# Fitting a minibinder to a strand edge and a leucine patch

A protein surface with an open strand edge beside exposed leucines poses two chemical problems at once. The strand's backbone offers hydrogen bonds, which demand precise geometry, while the leucines offer a greasy surface that has to be covered without stranding nearby charges away from water. This site belonged to an archaeal Clan AA aspartic protease.

The target sequence, possibly one domain of the protein: MNIVGGWKLDPQLQIFRIPVRISNPETKVTLVKYCIFDTGFTGYFGLDKESISLLNLPKIGRGKGVTVSGLIEYDNYNGIIEIVDQEQKAIIKILNKAIQQDDIKSGEIIPIQEFGIPIIGIKSICQISWVILSEREAIFILK

The starting minibinder, 77 residues long: MSEEEEEFVKIAREHGERIVKKAKEIYNDEEAEVKPFLFYSKDGKILILRVKIFFTNGDRLFIDQPFDIENKKINLP

Predicted starting complex, target first:
């Protein structure tokens, strides 16, 4: 395994932010955005409404979630998601893994949840190996 | 350059300006670095507007918008 990417803890927010390329699957408009690394986000990826508008991502429907403040609804969109290095080369393209007829099927088009901030969730995080070196305040991708 | 080609170039340029204005407003970032390009495909049949925006927070927006000159189609998002 080799280190293929690495980032330092954001000193102000005290979180790891990872550069992600989000692309409209139809037009190929792309946005590279620093996104929060969060294993507690259940889906693949969340993105703010403004970024979705800039990318003009196609809407696929609405979802529902439960918060301490009650039931919420959110919009879902289609996109292509890649984690990139400092030179904006793709390290990994995130795959949409779904069970169909007892088989796992993979696709490049990812459901993106409209969320107030850009965030990488557990379904994306689990597709590659990560190392957090807390004394160095750094996170790395291993391949 | 024909009058029709000049009209395509004008439409492409105006579209690029609208993209930049919207992106700078969303980011509240008048200092964003903008690199617009307007060029033809290798076969000359498509005029391409390429806009690269580098926001001060490190985010980057890249757009390629083709215009089909051969069929004179202008489809803007």
């Amino acid at each position: 395994m080799n280190i293929v990417g690495g980032w330092k803890l954001d000193p102000q927010l005290q979180i790891f932010r990872i550069p992600v390329r989000i692309s409209n699957p139809e037009t190929k408009v792309t946005l590279v955005k620093y996104c929060i690394f969060d294993t507690g986000f259940t889906g693949y990826f969340g993105l703010d409404k403004e970024s979705i508008s800039l990318l003009n991502l196609p809407k696929i429907g609405r979802g529902k979630g439960v918060t301490v403040s009650g039931l919420i609804e959110y919009d879902n969109y289609n996109g292509i998601i890649e984690i990139v290095d400092q030179e904006q080369k793709a390290i990994i393209k995130i795959l949409n893994k779904a069970i169909q007829q007892d088989d796992i099927k993979s696709g490049e088009i990812i459901p993106i949840q409209e969320f107030g901030i850009p965030i990488i969730g557990i379904k994306s995080i689990c597709q590659i190996s990560w190392v957090i070196l807390s004394e160095r305040e750094a996170i790395f991708i291993l391949k | 350059m024909s009058e029709e080609e000049e009209e395509f170039v004008k439409i492409a340029r105006e579209h690029g300006e609208r993209i930049v204005k919207k992106a700078k407003e969303i980011y509240n970032d008048e200092e964003a670095e903008v690199k617009p390009f307007l060029f033809y495909s290798k076969d000359g049949k498509i005029l391409i507007l390429r806009v690269k925006i580098f926001f001060t927070n490190g985010d980057r927006l890249f757009i390629d918008q083709p215009f089909d000159i051969e069929n004179k189609k202008i489809n803007l998002p």

All structures here were predicted, and every effect on binding was computed from those models rather than measured.

In the starting model, the binder's third strand ran along the target's, with binder R60 and F62 making backbone hydrogen bonds to target V32 and T30. Binder L61 and I63 rested on target L31 and V29, and binder D59 formed a salt bridge with target K33. From the binder's first helix, K22, I26 and Y27 gathered around L54 on a target helix.

Each trial was compared with the baseline, meaning the best design up to that point.

## Between the target's helix and strand

Trial 1 made the swap Y27W, and predicted affinity fell. The tyrosine had hydrogen-bonded to target K33 and leaned on target L54, whereas the tryptophan variant could not be placed reliably. The double ring may have been too bulky for this junction.

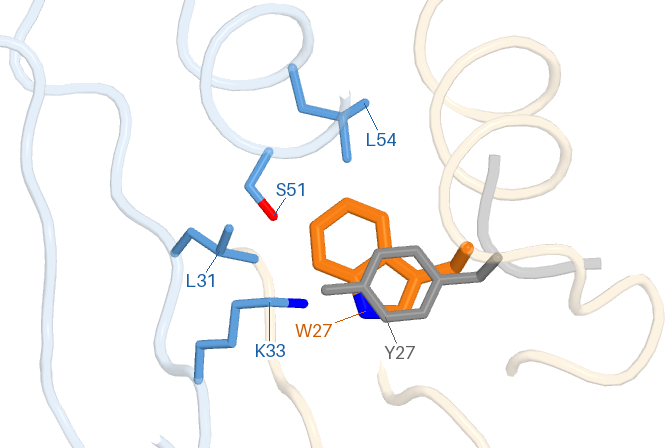
Y27W overlaid on the earlier pose, with the old side chain gray, the new one orange and target L31, K33, S51 and L54 blue. Throughout, dashed lines are the polar contacts of just the one model drawn; some don't hold up in repeat predictions, and the text doesn't count them.

Trial 2, L61T+P77Q, lowered predicted affinity. Binder L61 had sat against target L31, while the terminal P77 only grazed target N56. The variant had no dependable binding pose. Losing leucine's nonpolar surface was a plausible cause, but the two swaps were not tested separately.

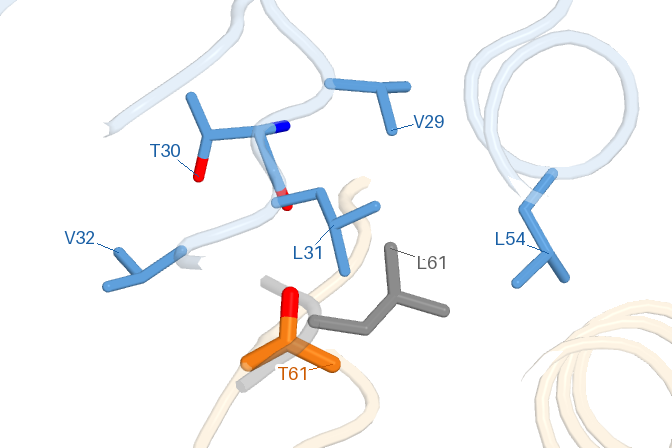
L61T overlaid on the earlier pose, near target V29, L31 and L54.

With Y27M in trial 3, predicted affinity rose sharply. Methionine gave up the hydrogen bond to target K33 but stayed against target L54, which binder F55 and L61 now reached too, and binder I26 gained target S53. Some contacts went, including binder K22's with target L54 and binder D59's with the target Y34 backbone. A slimmer, flexible side chain probably let the nonpolar cluster close more snugly. Y27M entered the baseline.

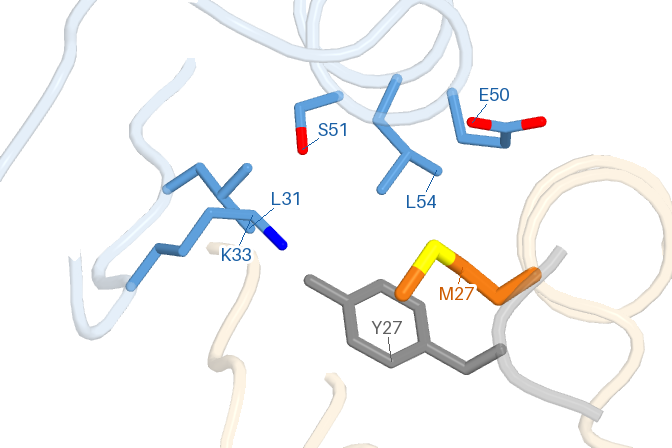
Y27M among target L31, K33, E50, S51 and L54.

Trial 4 introduced R60V on the binder's third strand, and predicted affinity was higher. The backbone hydrogen bond to target V32 persisted, and neighboring binder L61 gained contact with target V29. Valine favors an extended backbone, so it may have steadied the strand pairing. The swap was carried forward.

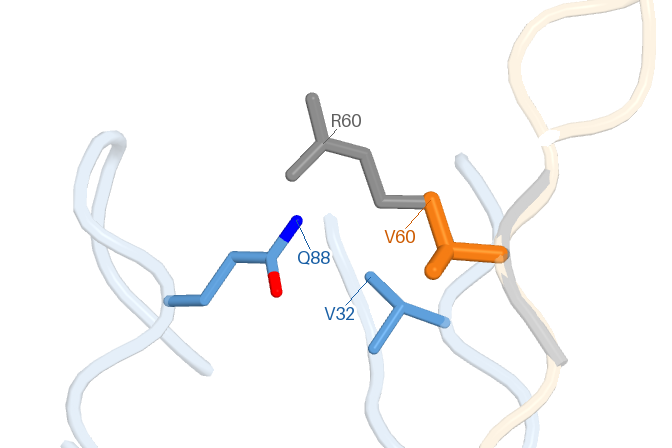
R60V beside target V32 and Q88.

## The helix-to-helix face

In trial 5, I26T made predicted affinity much lower. Isoleucine had covered target E50, S53 and L54. Threonine no longer reached S53, and binder L61 slipped off target V29. A shorter side chain bearing a hydroxyl was probably a poor cover for this helix surface.

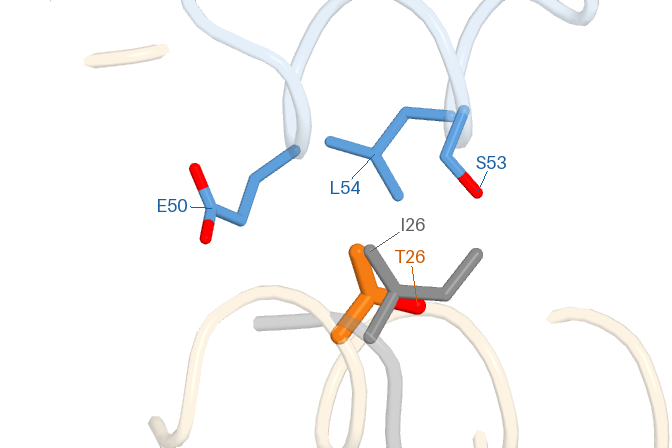
I26T facing target E50, S53 and L54.

A23F followed in trial 6, and predicted affinity fell steeply. The alanine had only brushed target L54, and with phenylalanine there the complex could not be modelled with confidence. The ring likely needed more room than the two helices left between them.

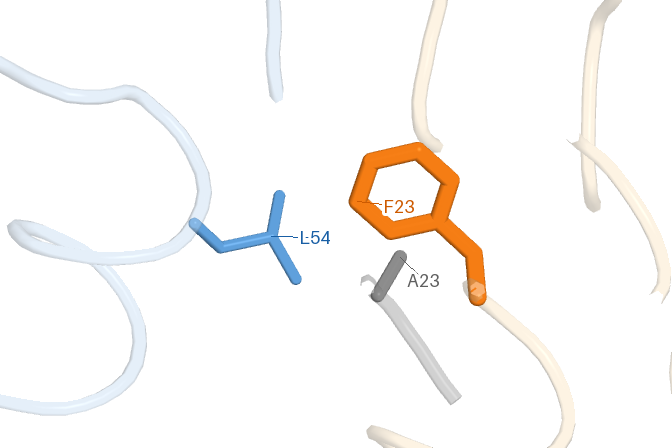
A23F next to target L54.

Trial 7 combined I26N+F62Y and gave far lower predicted affinity. In the baseline, I26 lay on the target helix, while F62 paired with the target T30 backbone and rested on target T30 and V32. No trustworthy pose emerged for the variant. Harm from a polar residue at 26 would agree with I26T, though the tyrosine could have contributed.

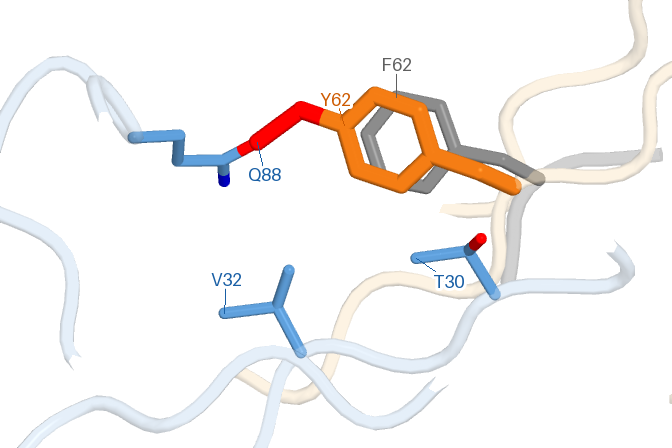
F62Y near target T30, V32 and Q88.

## Along the paired strands

Trial 8 tested L61H, and predicted affinity fell a long way. By now this leucine touched target V29, L31 and L54, bridging the target's strand and helix. The histidine variant had no convincing placement, which suggested that a flat, polar ring could not fill this greasy hollow.

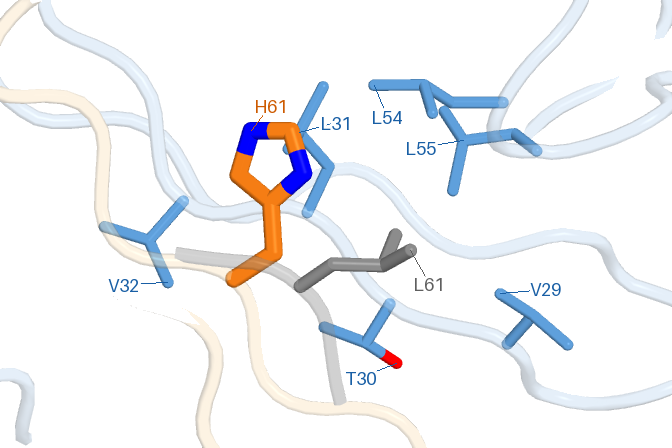
L61H overlaid on the earlier pose, among target V29, L31, L54 and L55.

After V60I in trial 9, predicted affinity was much lower. Isoleucine kept the backbone bond to target V32, but binder L61 lost target V29. That small change did not readily explain so large a penalty for one extra carbon.

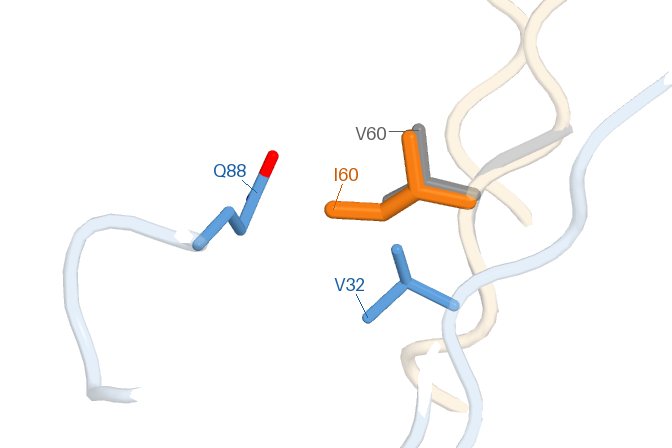
V60I beside target V32 and Q88.

Trial 10, F62E, brought a fall in predicted affinity. Glutamate preserved the backbone bond to target T30 but lost the ring's contacts with target T30 and V32, and binder L61 again parted from target V29. Glutamate's charge or its weaker preference for strands may have loosened the pairing.

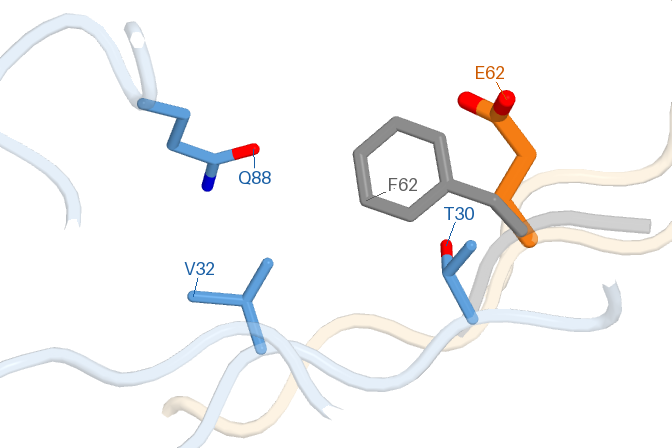
F62E with target T30, V32 and Q88.

Trial 11 tried F62T at the same position, and predicted affinity rose. Threonine also kept the backbone bond and lost the ring's contacts, but binder L61 stayed on target V29. The ring was therefore dispensable in the model. Threonine, branched near the backbone like valine, probably suited an exposed strand better than glutamate did. F62T joined the baseline.

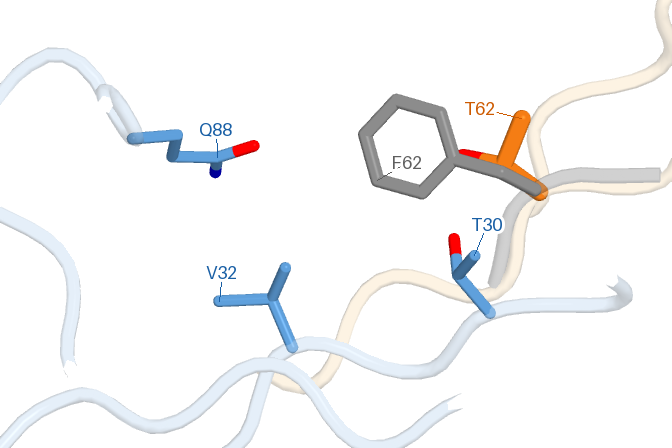
F62T with target T30, V32 and Q88.

With G58W in trial 12, predicted affinity fell sharply. At the start of the binder's third strand, glycine and tryptophan alike hardly met target V32, though binder L61 lost target V29 after the swap. The contacts explained little, but glycine may have allowed a backbone bend that tryptophan resisted.

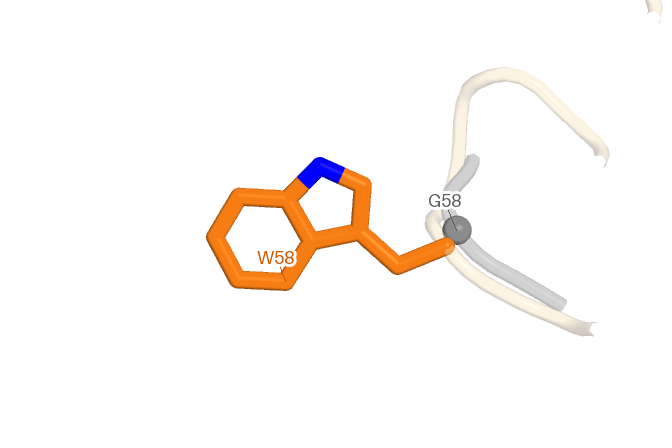
G58W, with no target residue close enough to be drawn.

## The backbone of the target's helix

Trial 13 paired I19R+P66E, and predicted affinity came out higher. Binder I19 had made no lasting target contact, but arginine reached from the first helix to hydrogen-bond with the backbone of target L54. Position 66, on the third strand, had no steady contact before or after, and binder I63 lost target V29. The new bond was a likely contributor, although neither swap was tested alone. Both were kept.

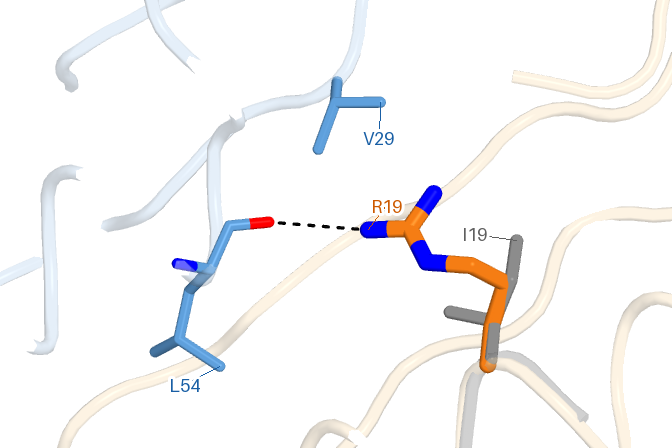
I19R near target V29 and L54.

For A23R+T62E in trial 14, predicted affinity was lower. Unlike the alanine, R23 pressed on target L54 and bonded to its backbone, while binder R19 lost its own bond there. Binder E62 kept the pairing with target T30, and binder I63 regained target V29. The arginines may have competed for one partner, but glutamate had already fared poorly at 62, so either swap could have been responsible.

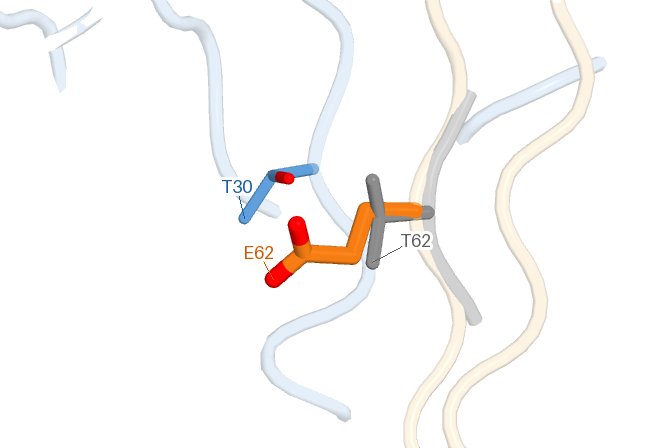
T62E opposite target T30.

## The rim and the binder's body

Trial 15 placed N57E in a binder loop, and predicted affinity was about the same. Asparagine had skimmed target K33, and glutamate formed no stable contact. An opposite charge nearby was not enough to make a salt bridge, and the baseline stood.

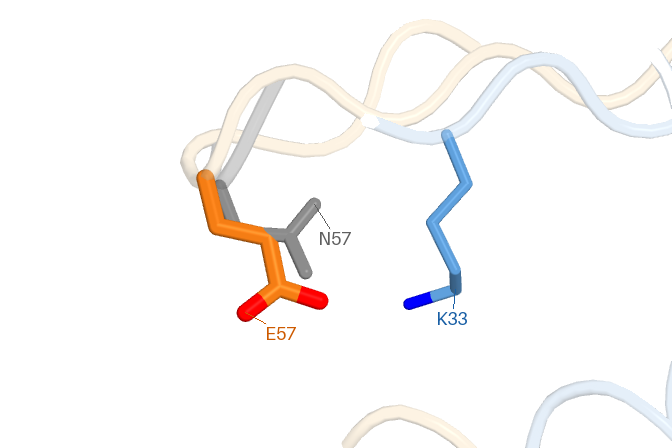
N57E near target K33.

In trial 16, I53V left predicted affinity essentially unchanged. Neither side chain on the binder's second strand engaged the target consistently, and the fold apparently tolerated the smaller one. The swap was not kept.

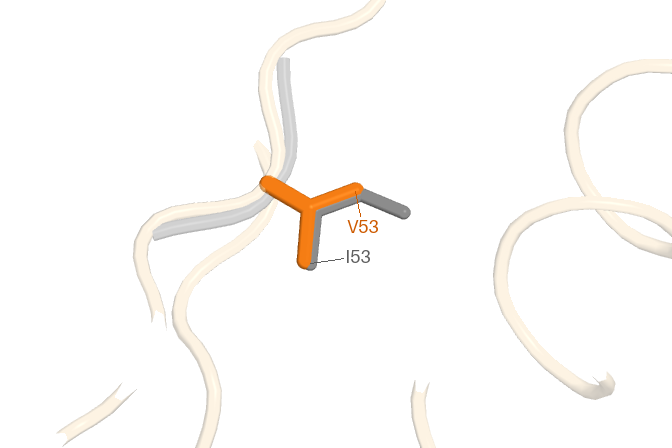
I53V, with no target residue within drawing range.

Trial 17 reversed a charge with E6K, and predicted affinity held roughly level. This position, early in the binder's first helix, had no regular target partner with either charge. The baseline kept its glutamate.

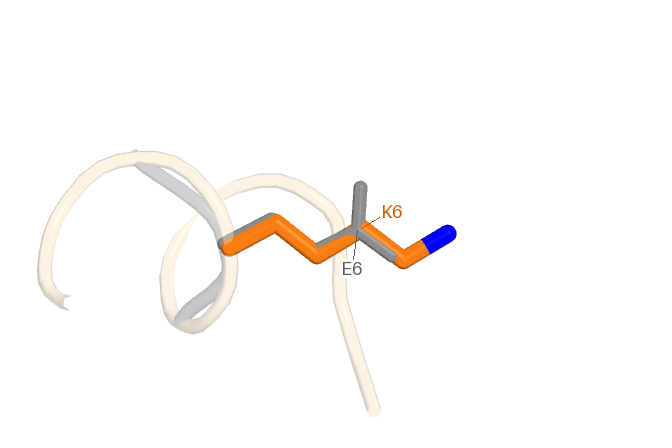
E6K, with no target residue near enough to show.

I11L+I53V, in trial 18, made little difference to predicted affinity and was not carried forward. Both swaps exchanged similar nonpolar side chains, in the binder's first helix and second strand, and neither position held a target contact before or after.

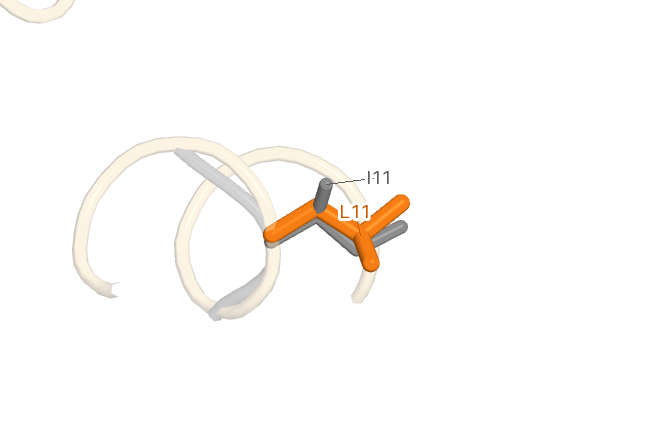
I11L, with no target residue close enough to appear.

Trial 19 tested E3K+P36M, and predicted affinity stayed about where it was. Old and new residues, in the binder's first helix and first strand, all lacked persistent target contacts. Binder I63 returned to target V29 without evident benefit, and the baseline remained in place.

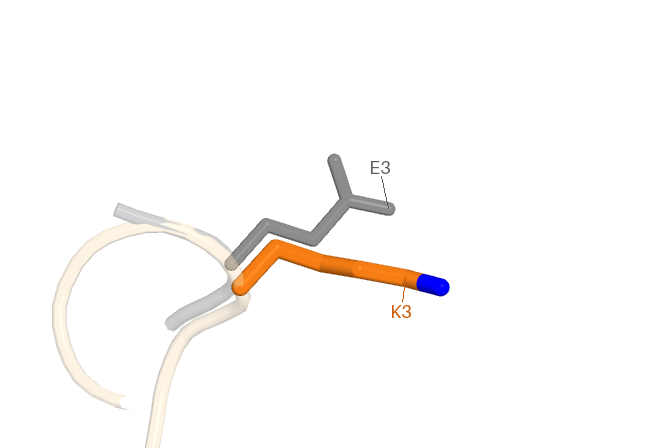
E3K, with no target residue in drawing distance.

## The interface as a whole

The best design overall came from trial 13 and carried I19R+Y27M+R60V+F62T+P66E. Its predicted affinity was far higher than that of the start, and its interface was modelled with confidence.

Its sequence: MSEEEEEFVKIAREHGERRVKKAKEIMNDEEAEVKPFLFYSKDGKILILRVKIFFTNGDVLTIDQEFDIENKKINLP

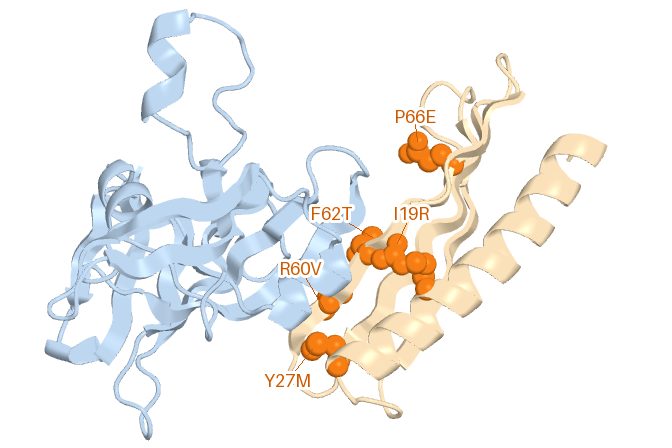
The final complex, with the target pale blue, the binder pale orange and side chains that differ from the start as orange spheres.

The predictions favored a close-fitting nonpolar cluster around target L54, built from binder I26, M27, F55 and L61, with L61 also covering target L31. Flexible methionine suited position 27, and small alanine suited 23. At the edges, binder R19 bonded to the target L54 backbone, binder D59 paired with target K33, and binder P77 lay on target T27 and V29, though none of these three was tested alone.

Along the strand, the models favored backbone hydrogen bonds to target V32 and T30 from compact, strand-forming residues: valine at binder position 60 and threonine at 62. They argued against large rings at 23, 27 and 58, polar side chains at 26 and 61, glutamate at 62, and even the small step up to isoleucine at 60.